Researcher: The target is arsenate reductase from Bacteroidota, with this sequence: MEDKIYHLSTCDTNRKILAEVKPGKKVKQINIKENNISEEDLDYVAEQLGGYEQVFSRKAQKYRKLGLHERELSEQEIKQLILEEYTFLKRPVSIINGKAFAGYTKEMVEGLKAELHAKKK

The binder is a nanobody, numbered sequentially along its chain, and it starts as: QVQLVESGGGLVQPGGSLRLSCAASGSLFSLASHGWYRQAPGKQRELVAHINKGGRTNYADSVKGRFTISRDNAKNTVYLQMNSLKPEDTAVYYCNEFLLLRSGGGGGGWKLTISWGQGTQVTVSS

Here is the predicted structure of the unmutated complex.
Amino acid sequence: MEDKIYHLSTCDTNRKILAEVKPGKKVKQINIKENNISEEDLDYVAEQLGGYEQVFSRKAQKYRKLGLHERELSEQEIKQLILEEYTFLKRPVSIINGKAFAGYTKEMVEGLKAELHAKKK
Amino acid sequence: QVQLVESGGGLVQPGGSLRLSCAASGSLFSLASHGWYRQAPGKQRELVAHINKGGRTNYADSVKGRFTISRDNAKNTVYLQMNSLKPEDTAVYYCNEFLLLRSGGGGGGWKLTISWGQGTQVTVSS
């Protein structure tokens, strides 16, 4: 599993997080507008974090425009929405040393920073 | 073919405790991760606690410090210890299992299979 960070390059929050955690040159940084999260990586982070719900963003304009706020979404529906539309992916999403991180809460950012700078042997 | 059966729900006074159990059968339990979710009337199902196959835990902010997820691989059982219960904890609690295995065929990749229990009611009321 390669070390990688999915982000949106035009998102100020994502840019600030990347500047804060300083991932280094060996970590692949993937702009989700150009290359959305792969199904393999999405399934991996969902298992790690406790569901596709945990990497799903309700902040996208399409969330309300498609009426999704009016009903409960199954995990399979959430998976397909994320794969079809990158704005539904909570961001950033990171896989570092096989550990998944998603979003920009203090706990997630601190955990990501700590993992990025852990000494490897 | 995974079956998940929750137990331990009931009526309890505010400040009380309950321990939920979720017994799994037909499961590759030690290769999977497990979680507890809850749904109150008129609300969406929400994550309460999750434990991945490596033992890393994740909790909703509303339950941190009060609830503890654990599991016993020998008994294929996941637990939720709920302390300092509040009326807003009233909900149907569901356990689930996430099993991530390599997808079959020549294409590679992974497949996540999700299994849900039937739920157990927790009511916190004076």
């Amino acid at each position: 599993m390669e070390d990688k960070i999915y982000h949106l390059s035009t998102c100020d929050t994502n840019r600030k997080i990347l500047a804060e955690v300083k991932p280094g040159k060996k970590v692949k940084q993937i702009n989700i507008k150009e290359n959305n999260i792969s199904e393999e990586d999405l399934d991996y982070v969902a298992e790690q974090l406790g569901g596709y719900e945990q990497v799903f963003s309700r902040k996208a304009q399409k969330y309300r425009k498609l009426g999704l706020h009016e009903r409960e979404l199954s995990e399979q529906e959430i998976k397909q929405l994320i794969l079809e539309e990158y704005t539904f992916l909570k961001r950033p999403v990171s896989i570092i040393n096989g550990k998944a991180f998603a979003g920009y809460t203090k706990e997630m950012v601190e955990g990501l920073k700590a993992e990025l700078h852990a000494k490897k042997k | 073919q995974v079956q998940l059966v929750e137990s331990g729900g009931g009526l309890v006074q505010p400040g009380g405790s309950l321990r939920l159990s979720c017994a799994a059968s037909g499961s590759l339990f030690s290769l999977a991760s497990h979680g507890w979710y809850r749904q109150a009337p008129g609300k969406q199902r929400e994550l309460v606690a999750h434990i991945n196959k490596g033992g890393r835990t994740n909790y909703a902010d509303s339950v941190k410090g009060r609830f503890t997820i654990s599991r016993d691989n020998a008994k294929n059982t996941v637990y939720l210890q709920m302390n300092s219960l509040k009326p807003e904890d009233t909900a149907v609690y569901y356990c689930n299992e996430f099993l991530l295995l390599r997808s079959g065929g020549g294409g590679g990749g992974w497949k996540l299979t999700i299994s849900w229990g039937q739920g157990t009611q927790v009511t916190v009321s004076s």

Where does it sit?

Modeller: It covers an acidic helix carrying the target's E40, D43, Y44 and E47, and the loop that follows. Binder S33 in CDR1 hydrogen bonds to E47, while F98, L100, W110 and L112 in CDR3 lie along the helix. CDR2 and framework residues add hydrogen bonds, several to the target's backbone. All structures and binding effects here are computed estimates, with no experimental test behind them.

Researcher: What does N to R at position 52 of the binder do?

Modeller: Predicted affinity decreases, so the starting design remains the parent, the one that further changes build on. N52 in CDR2 only grazes target E47 and Q48. Arginine might seem suited to an acidic neighbor, but the variant cannot be placed reliably, so its contacts offer no explanation.

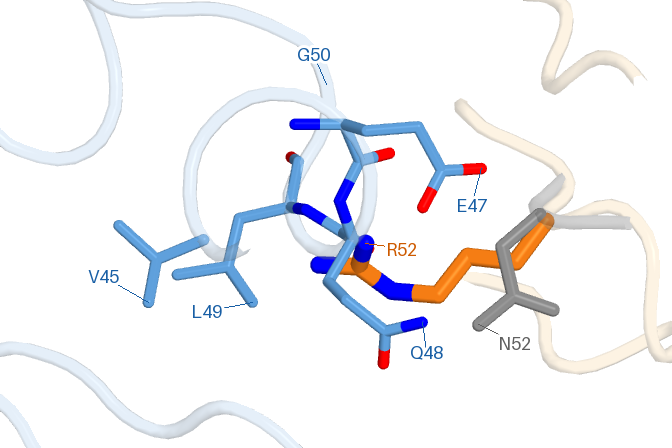
N to R at position 52, overlaid on the parent's pose, with the old side chain gray, the new one orange and target residues including E47 and Q48 blue. Only one of the repeated predictions is pictured each time, with dashes for its possible hydrogen bonds; the text counts only contacts that most of the models share.

Researcher: What about S to L at position 33, G to A at position 109 and I to P at position 114?

Modeller: Together they are computed to be unfavorable, and the parent stays. Binder S33 hydrogen bonds to both the side chain and backbone of target E47, I114 rests against target E75, and G109 has no steady partner. Leucine lacks the hydroxyl and proline constrains the backbone. Either could matter, but the new pose is uncertain and the changes are not separated.

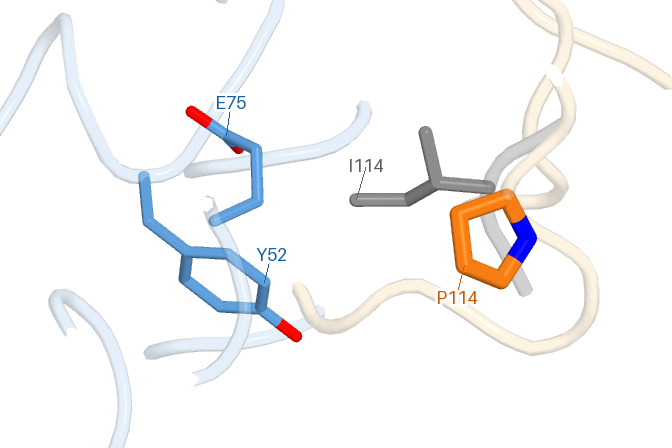
I to P at position 114, overlaid on the parent's pose, with target Y52 and E75.

Researcher: And K to R at position 53 with W to Y at position 110?

Modeller: The modelled interaction gets stronger, and this becomes the parent. Binder residue 53 in CDR2 merely brushes target E47 either way. Y110 lies against target E40 as tryptophan does, but without its hydrogen bond. These contacts do not explain the gain, and neither change can take sole credit.

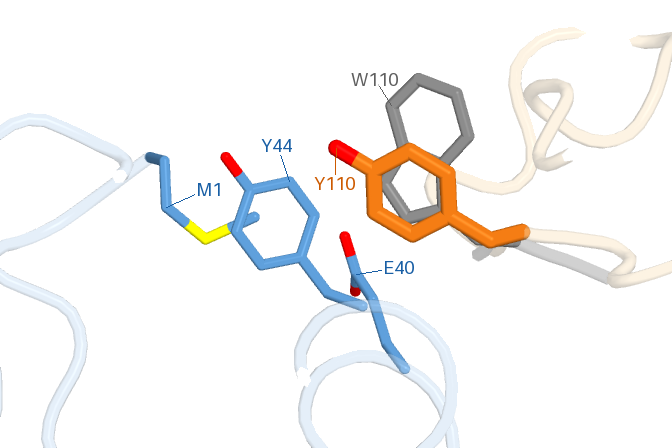
W to Y at position 110, with target M1, E40 and Y44.

Researcher: The next step combines L to D at position 28, F to R at position 98 and L to F at position 100. How does it fare?

Modeller: It is predicted to boost binding, and all three changes carry forward. Binder F98 lies against target E47, G50 and G51. R98 still meets E47 and G50, adding a hydrogen bond to the G50 backbone and a salt bridge to target E75, which binder I114 no longer touches. F100 covers target D43, Y44 and E47, as leucine does, and position 28 makes no lasting contact. Charge pairing and a broader ring on the helix are both plausible contributors.

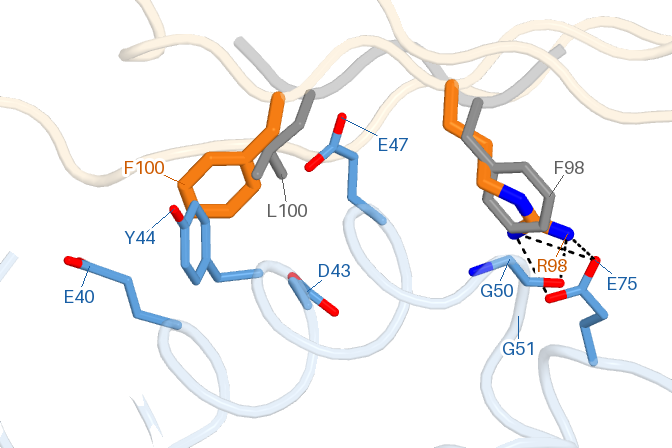
F to R at position 98 and L to F at position 100, with target residues including Y44, E47, G50 and E75.

Researcher: What happens with R to I at position 56?

Modeller: Predicted affinity decreases sharply, and the change is dropped. R56 in CDR2 hydrogen bonds to the backbone of target A100. Isoleucine's short, nonpolar side chain cannot do that, and no dependable pose emerges, suggesting that the arginine helps anchor the binder.

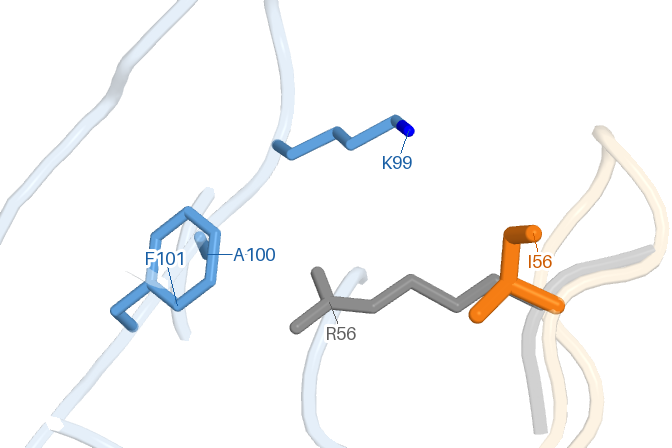
R to I at position 56, overlaid on the parent's pose, with target K99, A100 and F101.

Researcher: And N to D at position 52?

Modeller: That is predicted to diminish binding, so asparagine stays. In this parent, N52 hydrogen bonds to target Q48. Aspartate hardly reaches Q48, and binder L112 also loses contact with target Y52. Since arginine is unfavorable too, a small neutral amide may fit here better than either charge.

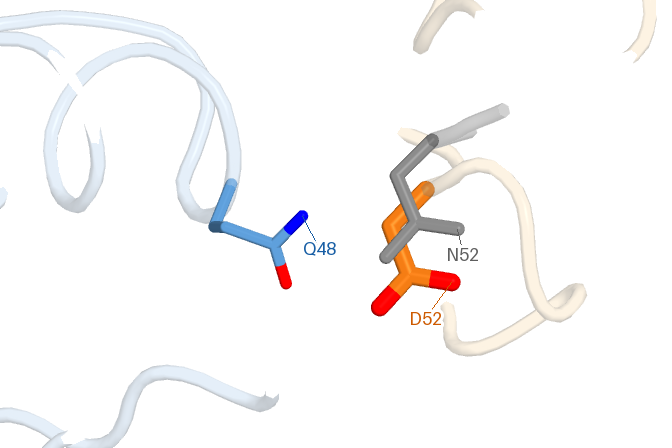
N to D at position 52, with target Q48.

Researcher: How about L to N at position 112?

Modeller: Predicted affinity increases, giving a new parent. Leucine lies against target D43, E47 and Y52, whereas asparagine keeps the D43 contact and hydrogen bonds to Y52. Elsewhere, binder R102 gains contact with target M1 and a salt bridge to E40, and binder Y110 gains a hydrogen bond to D43. A polar residue seems to let CDR3 settle better against this acidic surface.

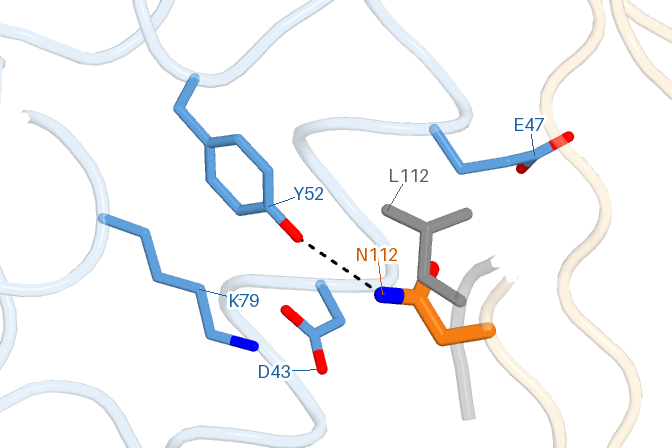
L to N at position 112, with target D43, E47, Y52 and K79.

Researcher: What comes of N to I at position 58, F to H at position 100 and N to V at position 112?

Modeller: The modelled interaction gets much weaker, and none is kept. In the parent, N58 hydrogen bonds to the backbone of target L49, F100 spans target E40, D43, Y44 and E47, and N112 bonds to target Y52. The variant removes both amides and puts a smaller, more polar ring on the helix. Its placement is unreliable, and the blame cannot be divided.

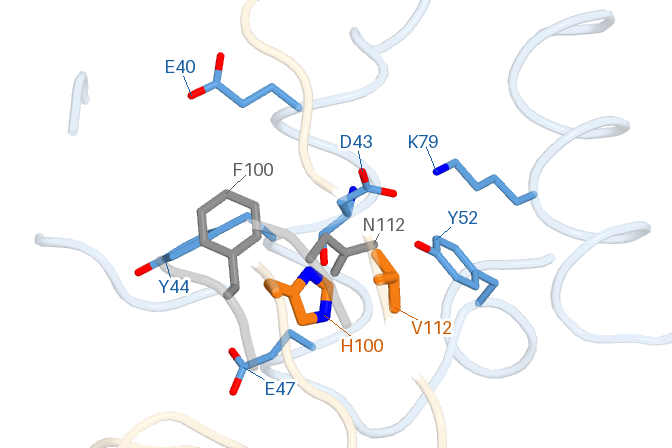
F to H at position 100 and N to V at position 112, with target residues including D43, Y44, E47 and Y52.

Researcher: And R to G at position 102?

Modeller: It is computed to be unfavorable, so the parent stands. Arginine's contact with target M1 and salt bridge to E40 give way to a glancing touch on E40. New hydrogen bonds, from the binder's S103 backbone to E40 and from N112 to target D43, apparently do not make up for that.

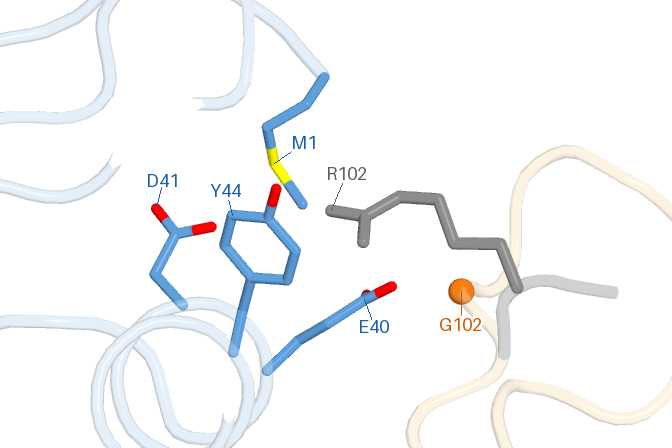
R to G at position 102, with target M1, E40, D41 and Y44.

Researcher: What does N to H at position 58 do?

Modeller: This change is predicted to be advantageous and joins the parent. Asparagine's hydrogen bond to the backbone of target L49 is replaced by histidine packing against that residue, while binder R98 loses its packing against target G50. The ring may cover L49 better, though the contacts alone do not clearly account for the gain.

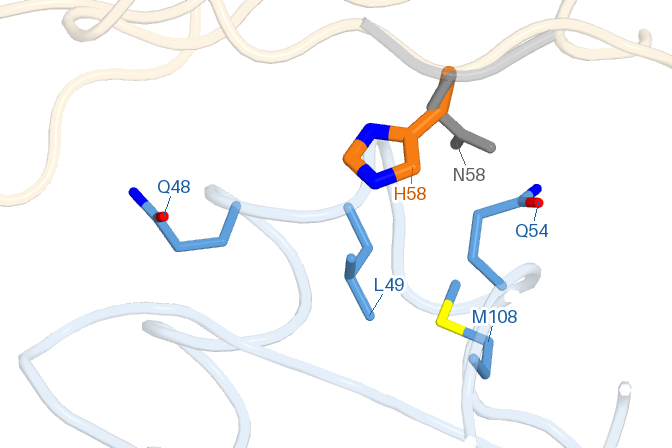
N to H at position 58, with target Q48, L49, Q54 and M108.

Researcher: Next are R to E at position 98, F to R at position 100 and R to N at position 102. What follows?

Modeller: The set is predicted to be severely damaging and is discarded. It removes the arginines that pair with target E75 and E40, along with the ring on the helix. Glutamate at 98 would probably be repelled by target E47 and E75, but there is no trustworthy pose and that change is not isolated.

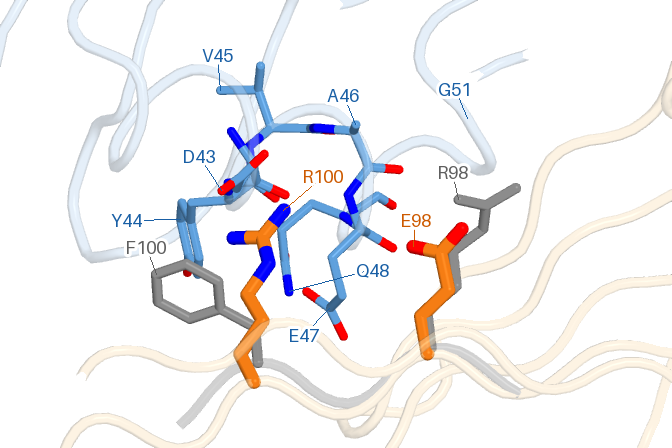
R to E at position 98 and F to R at position 100, overlaid on the parent's pose, with target residues including D43, Y44 and E47.

Researcher: What about R to S at position 102, Y to F at position 110 and N to L at position 112?

Modeller: Predicted affinity decreases greatly, leaving the parent in place. These changes remove the groups behind R102's salt bridge to target E40, Y110's hydrogen bond to target D43 and N112's to target Y52. The variant finds no convincing position, consistent with these polar contacts mattering as a group.

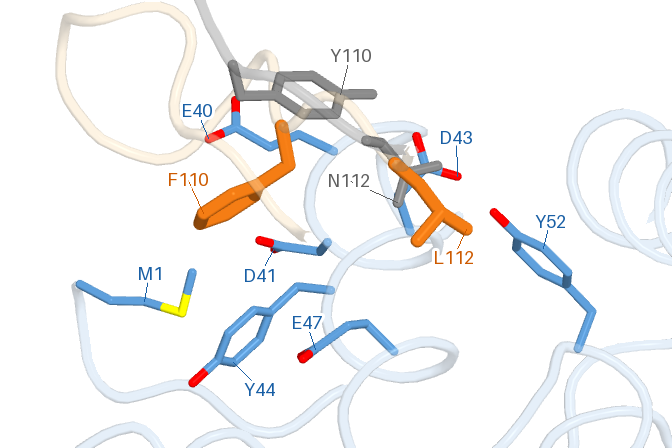
Y to F at position 110 and N to L at position 112, overlaid on the parent's pose, with target residues including E40, D43 and Y52.

Researcher: And Y to F at position 110 alone?

Modeller: That is computed to be highly unfavorable, so tyrosine stays. Y110 rests on target E40 and D43 and hydrogen bonds to D43. Phenylalanine lacks only the hydroxyl, yet the pose becomes uncertain. The earlier tryptophan can also donate a hydrogen bond, so this acidic patch seems to prefer a ring with a polar donor.

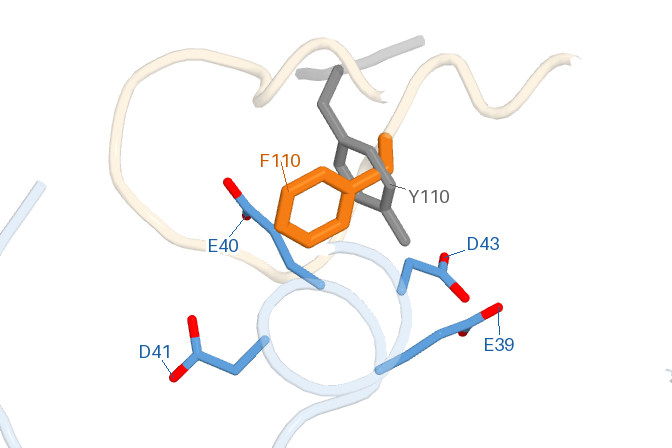
Y to F at position 110, overlaid on the parent's pose, with target E39, E40, D41 and D43.

Researcher: How do S to Q at position 33 and R to Y at position 102 fare?

Modeller: They are predicted to diminish binding substantially, and neither carries forward. Glutamine may be too long to reproduce serine's hydrogen bonds to target E47, and tyrosine cannot form arginine's salt bridge to target E40. With no reliable structure for the pair, either or both could be responsible.

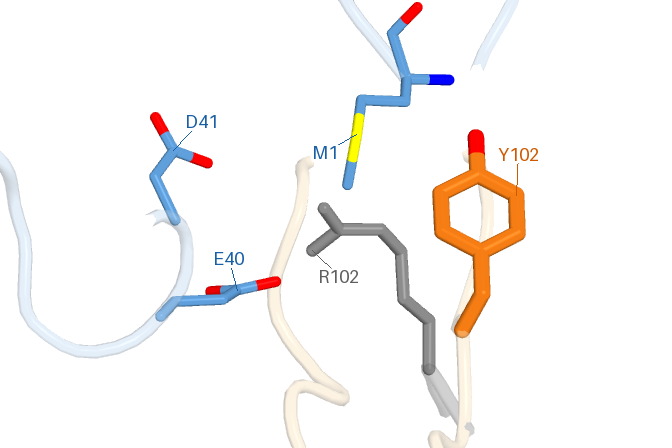
R to Y at position 102, overlaid on the parent's pose, with target M1, E40 and D41.

Researcher: And F to L at position 100?

Modeller: The modelled interaction gets far weaker, and the parent keeps phenylalanine. Leucine still meets target D43, Y44 and E47 but no longer E40. Binder S33 loses its hydrogen bond to the E47 backbone, Y110 its bond to D43, and N112 its packing on D43, although R98 gains a bond to the backbone of target G50. In this parent, the ring appears to support the contacts around it.

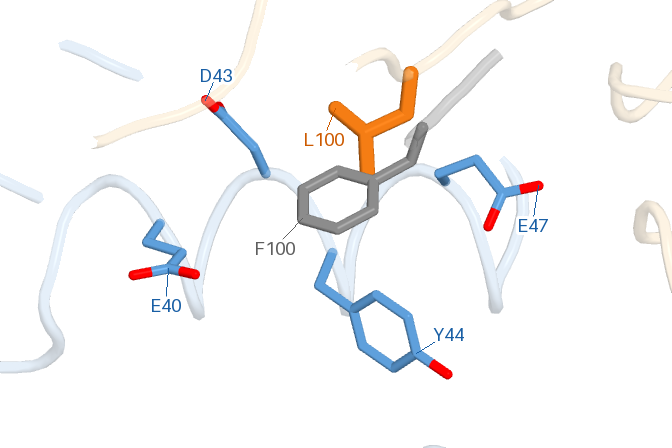
F to L at position 100, with target E40, D43, Y44 and E47.

Researcher: Which design is best overall?

Modeller: The current parent, which carries D28, R53, H58, R98, F100, Y110 and N112. Its predicted binding is much stronger than the starting design's, and its interface is modelled with confidence. Its sequence is: QVQLVESGGGLVQPGGSLRLSCAASGSDFSLASHGWYRQAPGKQRELVAHINRGGRTHYADSVKGRFTISRDNAKNTVYLQMNSLKPEDTAVYYCNERLFLRSGGGGGGYKNTISWGQGTQVTVSS

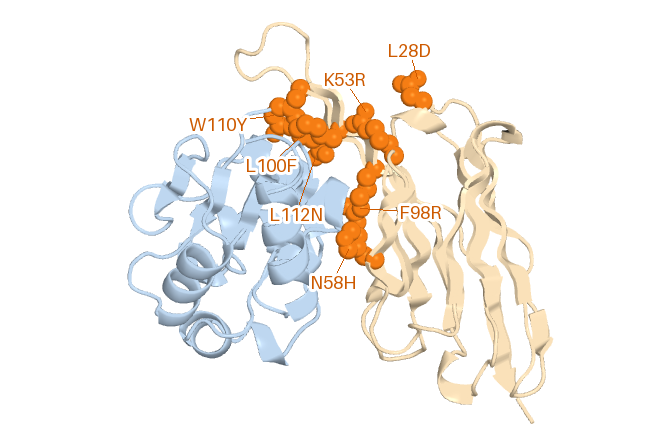
The whole final complex, with the target pale blue, the binder pale orange and side chains that differ from the start as orange spheres.

Researcher: So what does this target want from a binder?

Modeller: The predictions favor a CDR3 that lays aromatic rings on the acidic helix and surrounds them with polar partners. That means phenylalanine at 100, tyrosine at 110 with its hydroxyl toward target D43, and asparagine at 112 toward target Y52. Arginines at 102 and 98 pair with target E40 and E75, though the evidence for 98 comes only from combined changes.

In CDR2, they favor a neutral amide at 52, arginine at 56 reaching the target's backbone, and histidine at 58 against target L49. A small hydroxyl at 33 appears to suit target E47, although that position is never changed alone.

They disfavor a charge at 52, a nonpolar replacement at 56, a smaller side chain at 100, and loss of the charge at 102 or the hydroxyl at 110. Even on this acidic surface, positive charge seems most useful where it can reach a particular partner.